# Reading the interface between a minibinder and eIF4E2

The target is eukaryotic translation initiation factor 4E type 2 (eIF4E2): MTIVETTTRTKAHRKTVRRKKMKTKTRNRTMPRKKMVVPGPGEHPLQYNYTFWYSRRTPGRPASTQSYEQNIKQIGGFASVEQFWRFYSHMIRPGDLTGHSDFHLFKEGIKPMWEMGGKWIIRLRKGLASRCWENLILAMLGEQFMVGEEICGAVVSVRFQEDIISIWNKTASDQATSGRIRDTLRRVLNLPPNTIMEYKTHTDSIKAWVDFHGLVTASGGR

The starting design is a 64-residue minibinder: MSERDREIIELFRAAQEYFDKGMELDRKIEESGSDSDEDEDRAYQYFFFAMMAAEEALEVRRSR

The predicted pose of the binder on its target:
Amino acid sequence: MTIVETTTRTKAHRKTVRRKKMKTKTRNRTMPRKKMVVPGPGEHPLQYNYTFWYSRRTPGRPASTQSYEQNIKQIGGFASVEQFWRFYSHMIRPGDLTGHSDFHLFKEGIKPMWEMGGKWIIRLRKGLASRCWENLILAMLGEQFMVGEEICGAVVSVRFQEDIISIWNKTASDQATSGRIRDTLRRVLNLPPNTIMEYKTHTDSIKAWVDFHGLVTASGGR
Amino acid sequence: MSERDREIIELFRAAQEYFDKGMELDRKIEESGSDSDEDEDRAYQYFFFAMMAAEEALEVRRSR
Repeated sequence: MTIVETTTRTKAHRKTVRRKKMKTKTRNRTMPRKKMVVPGPGEHPLQYNYTFWYSRRTPGRPASTQSYEQNIKQIGGFASVEQFWRFYSHMIRPGDLTGHSDFHLFKEGIKPMWEMGGKWIIRLRKGLASRCWENLILAMLGEQFMVGEEICGAVVSVRFQEDIISIWNKTASDQATSGRIRDTLRRVLNLPPNTIMEYKTHTDSIKAWVDFHGLVTASGGR
Repeated sequence: MSERDREIIELFRAAQEYFDKGMELDRKIEESGSDSDEDEDRAYQYFFFAMMAAEEALEVRRSR
């Protein structure tokens, strides 16, 4: 049995549309089954299907949206512990990546609802990312956060002077959920107690863009 | 305007464009009642790309 997200419920997050589409939850899937990853015989299923992504960017100006997109590659999806290790055992560890690189591990079919979501961010001195990334994703795959369906995925970002690790959740305004995620992160990452962890909403990131654009426009005149 | 400021602006513009594409595709999926895994994956990618571009812009602004 594969876990297939019911996108009409997610896509109908607008309350009125969701109420009117209540009968559509039994709608047939039209996609070929070969696109659904399932656990193999005798394998240990994960709670969700996940997909690994890799991105790399040379620091500087992107020429266009198209140019930025071409730097992101899907590595593959998995539905079992055995399939995960099959991918993960062949992946370069974050500490061995060069340049401006990211790994992403996100639940398949769950949109990271840009406006409503958020993430915990931890900035790591160089040398810690590989261990912290492994601990984070194992905790996520093992459902150790205990926050229902709130977890969307995790990112490790390799940068020149530091590395950044983050875990994303669906509902930034749910403080009980974000608090439990924070507490679990402290436990599983085994970081010093003075480690600074910052929660950022995706709305705050969008607002920072708008404020920056407004400041640049005002300083340039009319 | 500096080359760094220009890079930040272009990253935010890319973020806005990806966000708009994601919203448009979500609207099409809801209106048509589509259940295509490909369309859902494409919408997911658009929102993800938008967030990545915005966070990169913030990182460029923050870096020393």

The binder has two helices joined by a loop. Its site on the target includes a strand surface bearing Trp53, His104 and Phe106, a helix carrying Tyr68, a loop around Trp114, and a helical stretch from His202 to Val216. Basic residues such as Arg29, Arg57 and Lys200 also line the site.

All structures and binding outcomes here are computer predictions, with no measurement behind them. Each round is compared with the baseline, the best design up to that point.

## Helix 1 near the target's Tyr68

Round 1. What happens with histidine in place of Leu11, in the binder's first helix?

Prediction: Predicted binding is essentially unchanged, and the baseline stays. Leu11 rests against the target's Tyr68, whereas histidine hydrogen-bonds to it and touches target Ala63. Meanwhile, the backbone of binder Met52 and Ala53 loses its hydrogen bonding to Tyr68, so the new bond may simply replace old ones.

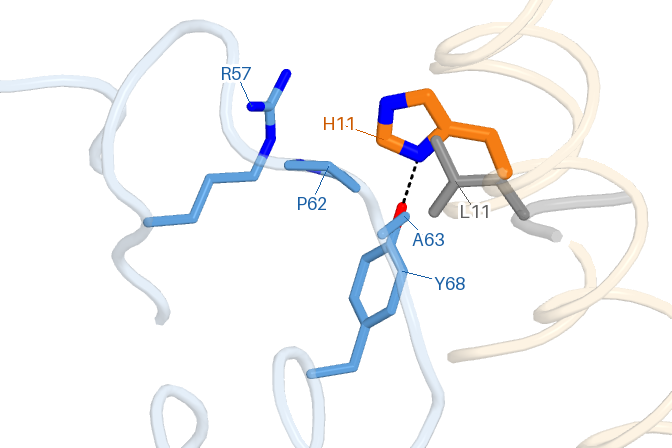
Histidine in place of Leu11, with the old side chain gray, the new one orange, and target residues Arg57, Pro62, Ala63 and Tyr68 blue. Throughout, dashed lines are the polar contacts of just the one model drawn; some don't hold up in repeat predictions, and the text doesn't count them.

Round 2. How does the binder fare with phenylalanine in place of Glu3 and methionine in place of Ala14 in helix 1, plus glycine in place of Ala43 in helix 2?

Prediction: The predicted effect is neutral, so none is kept. Positions 3 and 43 make no lasting contact with the target before or after. Ala14 only grazes target Thr65, while the longer methionine lies against Thr65 and Tyr68, but this extra packing brings the set no evident gain.

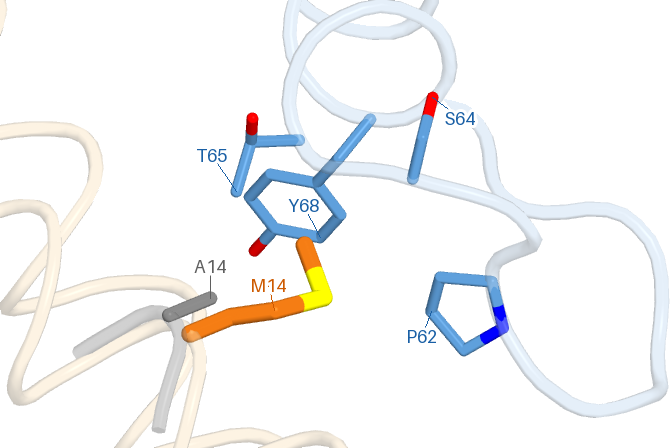
Methionine in place of Ala14, near target Ser64, Thr65 and Tyr68.

## Both helices and the loop between them

Round 3. What follows from lysine in place of Met23 in helix 1, tyrosine in place of Gly33 in the loop, and aspartate in place of Glu56 and glutamate in place of Leu58 in helix 2?

Prediction: This design is expected to be a stronger binder, and all four edits enter the baseline. Lys23 forms a salt bridge with target Glu115, which methionine scarcely reached. Glu58 gives up leucine's packing on target Ser205 for a salt bridge with Lys200. The shorter Asp56 keeps the bridge to target Arg57 and moves its hydrogen bond from His100 to Tyr68. Tyr33 meets target Lys21, where glycine had no partner.

Better charge matching is a plausible reason, but the binder also shifts, and no single edit can take the credit.

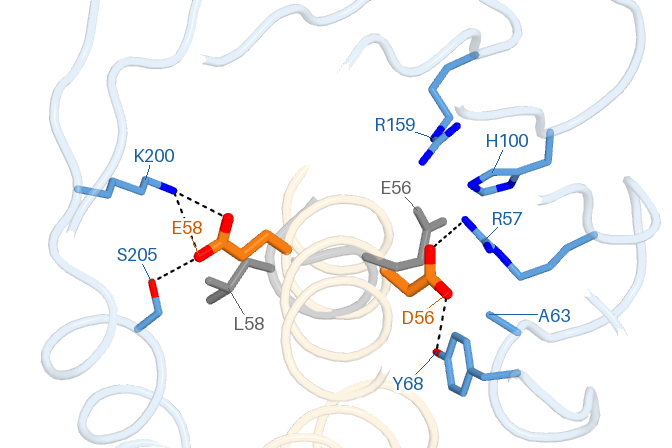
Aspartate in place of Glu56 and glutamate in place of Leu58, with target Arg57, Tyr68, His100 and Lys200 among the residues shown.

Round 4. What comes of histidine in place of Leu11, now together with leucine in place of loop residue Asp35 and leucine in place of Phe49 in helix 2?

Prediction: Predicted binding is much stronger, and all three edits are carried forward. His11 again hydrogen-bonds to target Tyr68. Leu35 settles against target Asn28 and Arg29, whereas aspartate only brushed Arg27. Leu49 touches the same target residues as phenylalanine did, Tyr68, Glu69 and Ile72, with less bulk.

The binder moves, and its Phe19 gains contact with target Thr203. Histidine alone made no difference in the starting design, so the gain probably depends on the other edits or the altered setting.

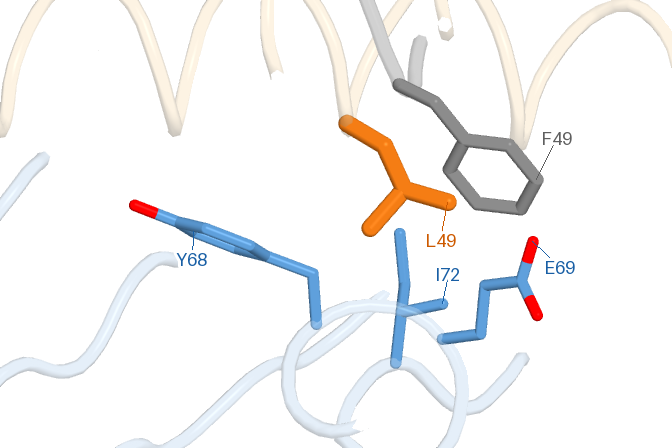
Leucine in place of Phe49, beside target Tyr68, Glu69 and Ile72.

## Around the target's Trp114 and Lys200

Round 5. What is the effect of methionine in place of Lys23, restoring the original residue in helix 1?

Prediction: The predicted effect is strongly negative, and lysine stays. Lys23 lies against target Trp114 and Glu115 and pairs with the latter's charge, while methionine hardly touches Glu115. The binder shifts, drawing its Gln16 and Phe19 off target Ile206. The lost salt bridge is an obvious suspect, but this comparison cannot separate it from the wider rearrangement.

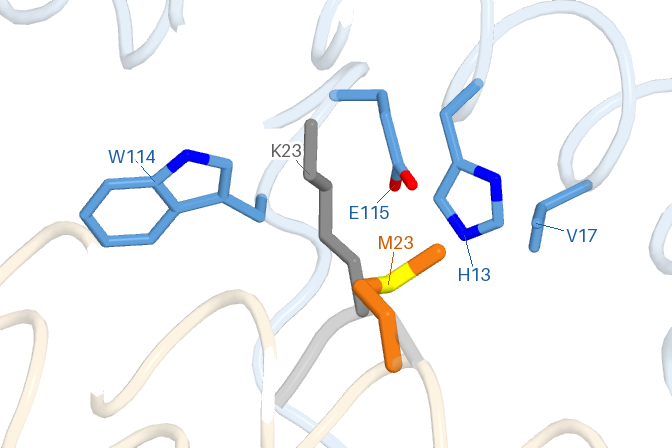
Methionine in place of Lys23, with target His13, Val17, Trp114 and Glu115.

Round 6. How does helix 1 respond to phenylalanine in place of Gly22?

Prediction: A much weaker binder is expected, so glycine remains. Glycine makes only glancing contact with target Trp114, and the new ring packs against both Pro112 and Trp114. However, binder Ile9, Gln16 and Phe19 lose their contacts with target His213, Ile206 and Thr203, respectively. The ring may be too bulky for helix 1 to seat as before.

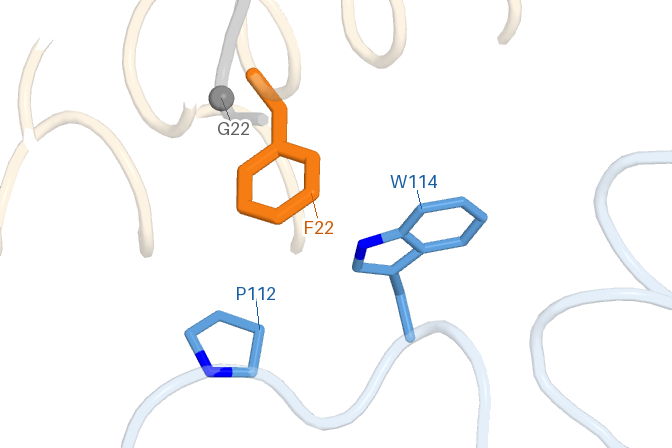
Phenylalanine in place of Gly22, next to target Pro112 and Trp114.

Round 7. What about lysine in place of Glu58, in helix 2?

Prediction: Binding is predicted to be far weaker, and the edit is dropped. The salt bridge to target Lys200 disappears, the new lysine finds no stable partner, and the binder adopts a different pose. Putting a positive charge near a target lysine may cause repulsion, beyond merely removing an attraction.

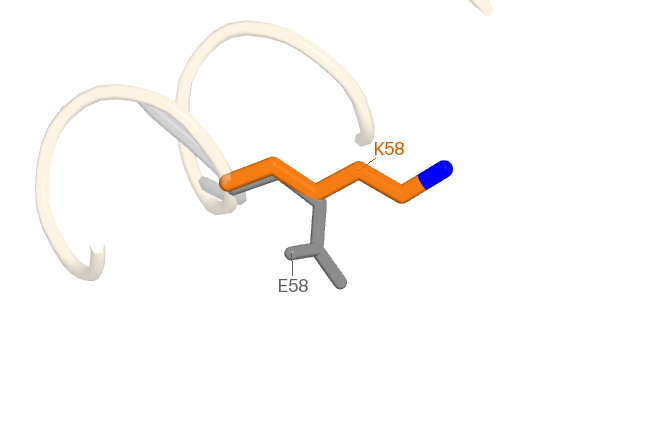
Lysine in place of Glu58, with the old binder overlaid on the new pose and no target residue near enough to draw.

Round 8. What happens with glycine in place of Lys23, in helix 1?

Prediction: Predicted binding holds about level, and the baseline keeps lysine. Glycine loses the salt bridge to target Glu115 and only skims Trp114, while binder Phe19 gains contact with target His202. The bridge therefore appears dispensable. Methionine's poor showing in round 5 may instead reflect the shift that accompanies it.

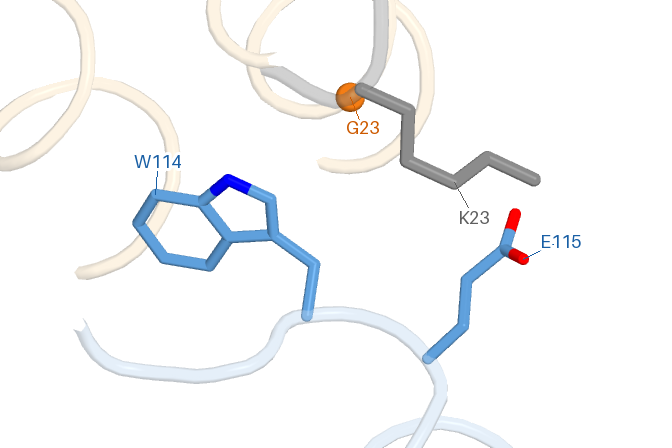
Glycine in place of Lys23, near target Trp114 and Glu115.

Round 9. How does the design fare with phenylalanine in place of Ala50, in helix 2?

Prediction: There is no appreciable predicted effect, so alanine stays. Alanine just reaches target Ile206, whereas the ring presses against Trp114, Ser205 and Ile206. Helix 1 loses the same contacts as in round 6. The new packing may offset them here, which also shows that those losses alone do not decide an outcome.

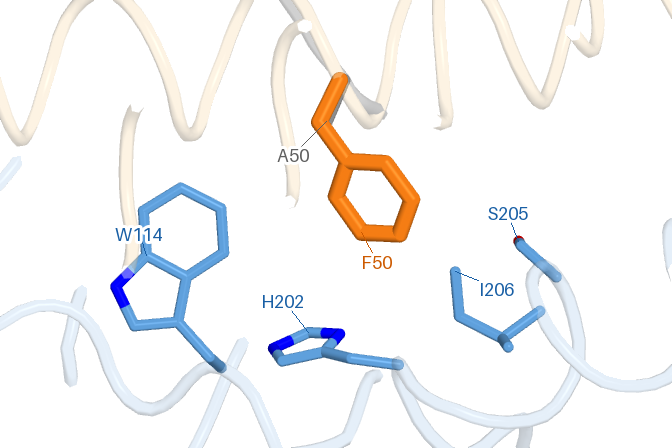
Phenylalanine in place of Ala50, among target Trp114, His202, Ser205 and Ile206.

## The connecting loop and the flanking helices

Round 10. What results from glutamate in place of Asp26 in helix 1, methionine in place of Leu35 in the loop, and isoleucine in place of Leu49 and leucine in place of Glu58 in helix 2?

Prediction: The design is expected to bind about as well as the baseline, which is retained. Glu26 loses aspartate's salt bridges to target Arg29 and Lys111. Met35 leaves target Asn28 and Arg29 for Lys111, and Ile49 keeps leucine's partners. Leu58 gives up the bridge to target Lys200 and finds no replacement.

The edits could mask one another, but a neutral residue at 58 is tolerated in this company. That fits the idea that lysine's positive charge is the trouble in round 7.

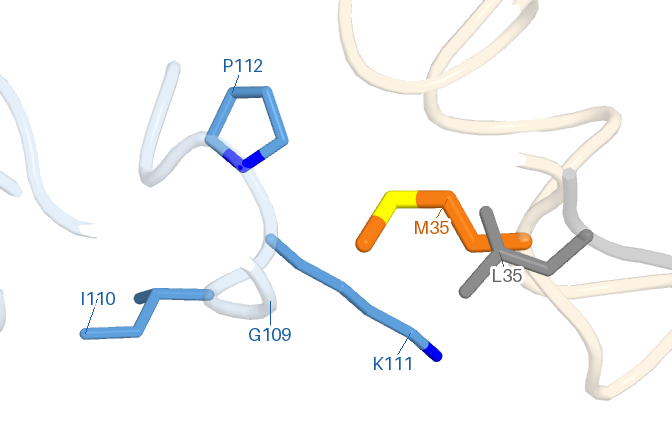
Methionine in place of Leu35, with the old binder overlaid on the new pose, beside target Gly109, Ile110, Lys111 and Pro112.

Round 11. What does phenylalanine in place of Leu35 do in the loop?

Prediction: Predicted binding is weaker, and leucine is kept. The ring retains contact with target Arg29 but exchanges Asn28 for Arg27. Farther away, binder Tyr18 loses its hold on target Thr65. A flexible aliphatic side chain may fit here more easily than a rigid ring, though the contacts do not establish that.

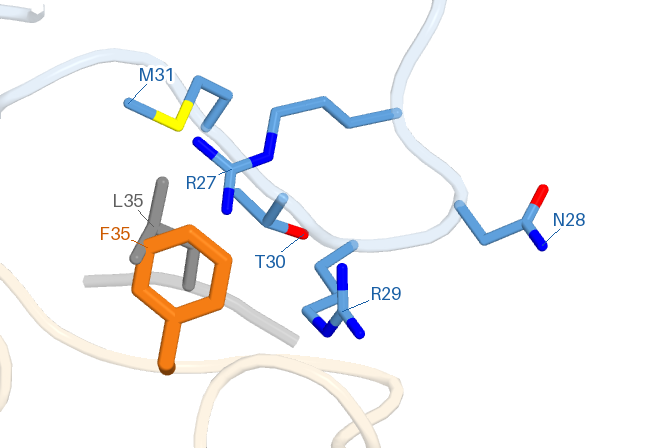
Phenylalanine in place of Leu35, along the target segment from Arg27 to Met31.

Round 12. What follows from aspartate in place of Tyr33, also in the loop?

Prediction: The predicted effect is large and negative, so tyrosine stays. Neither residue has a persistent target contact in this comparison, leaving no direct explanation. Nearby, binder Asp37 loses a hydrogen bond to the backbone of target Lys35, and binder Glu40 loses its salt bridge to target Arg33. An indirect change in the loop's shape is possible.

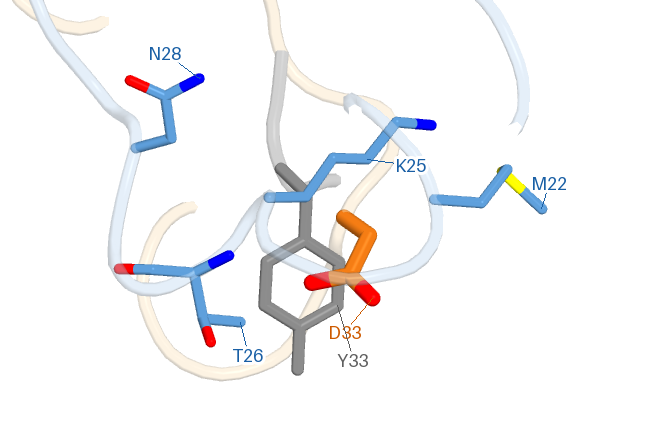
Aspartate in place of Tyr33, with target Met22, Lys25, Thr26 and Asn28.

Round 13. What happens when aspartate in place of Tyr33 is combined with asparagine in place of Glu10 in helix 1, valine in place of Leu35 in the loop, and arginine in place of Glu59 in helix 2?

Prediction: This is expected to be a far weaker binder, and the set is discarded. Position 10 stays at the fringe, Asp33 again has no partner, and the shorter Val35 scarcely reaches target Arg29. Arg59 loses glutamate's hydrogen bond to target His100 and brings a like charge up against Arg159. The binder shifts as well.

Repulsion is plausible, but Asp33 alone already produces a large predicted loss, so the arginine's share is unknown.

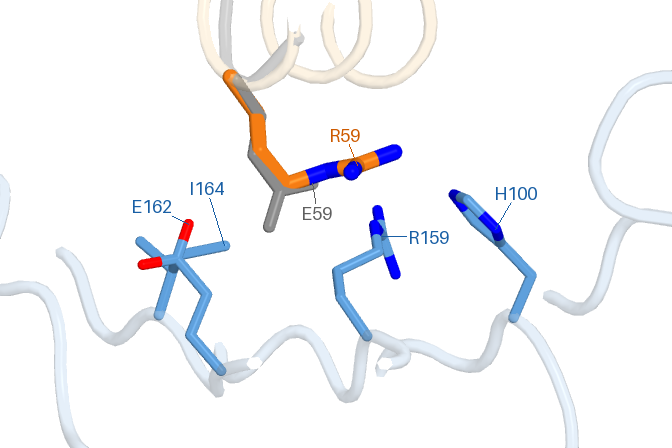
Arginine in place of Glu59, with the old binder overlaid on the new pose, near target His100, Arg159, Glu162 and Ile164.

## The helix faces beside the target's Thr65 and Tyr68

Round 14. What is the effect of leucine in place of Tyr18, in helix 1?

Prediction: Predicted binding is stronger, and Leu18 joins the baseline. Tyrosine packs against target Thr65, Tyr68 and Glu69 and hydrogen-bonds to the Thr65 backbone. Leucine keeps only the packing on Thr65 and Tyr68. Binder Glu17 now hydrogen-bonds to Thr65, and binder Ile9 reaches target Trp209. The smaller side chain may let the helix settle more comfortably.

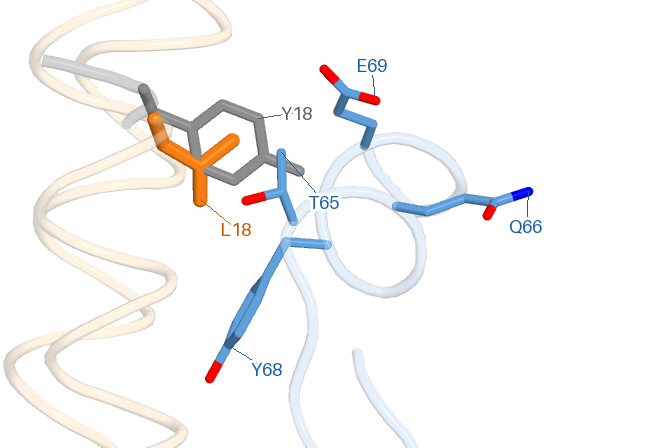
Leucine in place of Tyr18, beside target Thr65, Gln66, Tyr68 and Glu69.

Round 15. What comes of leucine in place of His11 in helix 1, with methionine in place of both Glu38 and Ala53 in helix 2?

Prediction: The predicted effect is negative, and the baseline stands. Leu11 still touches target Ala63 but cannot make histidine's hydrogen bond to Tyr68. Met38 gains contact with target Met31, where glutamate had none. Met53 lies against target Tyr68, as alanine did, while binder Ala14 loses contact with that ring. Crowding or the missing hydrogen bond could be responsible, but the edits are not separated.

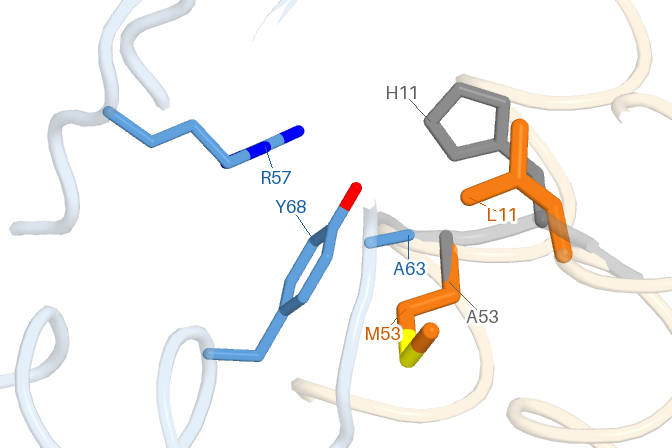
Leucine in place of His11 and methionine in place of Ala53, around target Arg57, Ala63 and Tyr68.

## The whole interface

The best design comes from round 14. It carries His11, Leu18, Lys23, Tyr33, Leu35, Leu49, Asp56 and Glu58, has a confidently modelled interface, and is predicted to bind much more strongly than the starting design.

Its sequence is: MSERDREIIEHFRAAQELFDKGKELDRKIEESYSLSDEDEDRAYQYFFLAMMAAEDAEEVRRSR

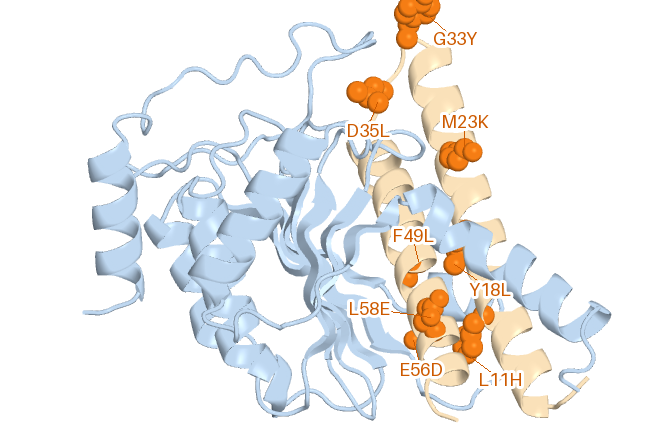
The final complex, with the target pale blue, the binder pale orange, and side chains that differ from the start shown as orange spheres.

The predictions favor a broad hydrophobic face. Binder Tyr44, Phe47, Phe48 and Met51 together cover target Trp53, Phe106, Trp114 and Trp168, while binder Ile8, Ile9, Phe12 and Phe19 follow the target helix from His202 to His213. These positions go unedited, so their importance is inferred from contacts alone.

Around target Tyr68, the favored design has medium-sized aliphatic side chains at binder positions 18 and 49, with His11 and Asp56 as hydrogen-bond partners. Only Leu18 shows a predicted benefit on its own. In the binder's loop, the predictions prefer tyrosine to aspartate at 33, and leucine to phenylalanine at 35.

Toward the target's basic patch, they favor acidic residues at binder positions 56, 58 and 59, although Glu58 has no steady contact in the final model and leucine there is tolerated in one combination. Position 23 accepts lysine or glycine. The predictions weigh against methionine at 23, a bulky ring at 22 and a positive charge at 58, and they do not reward added bulk merely because it touches more of the target.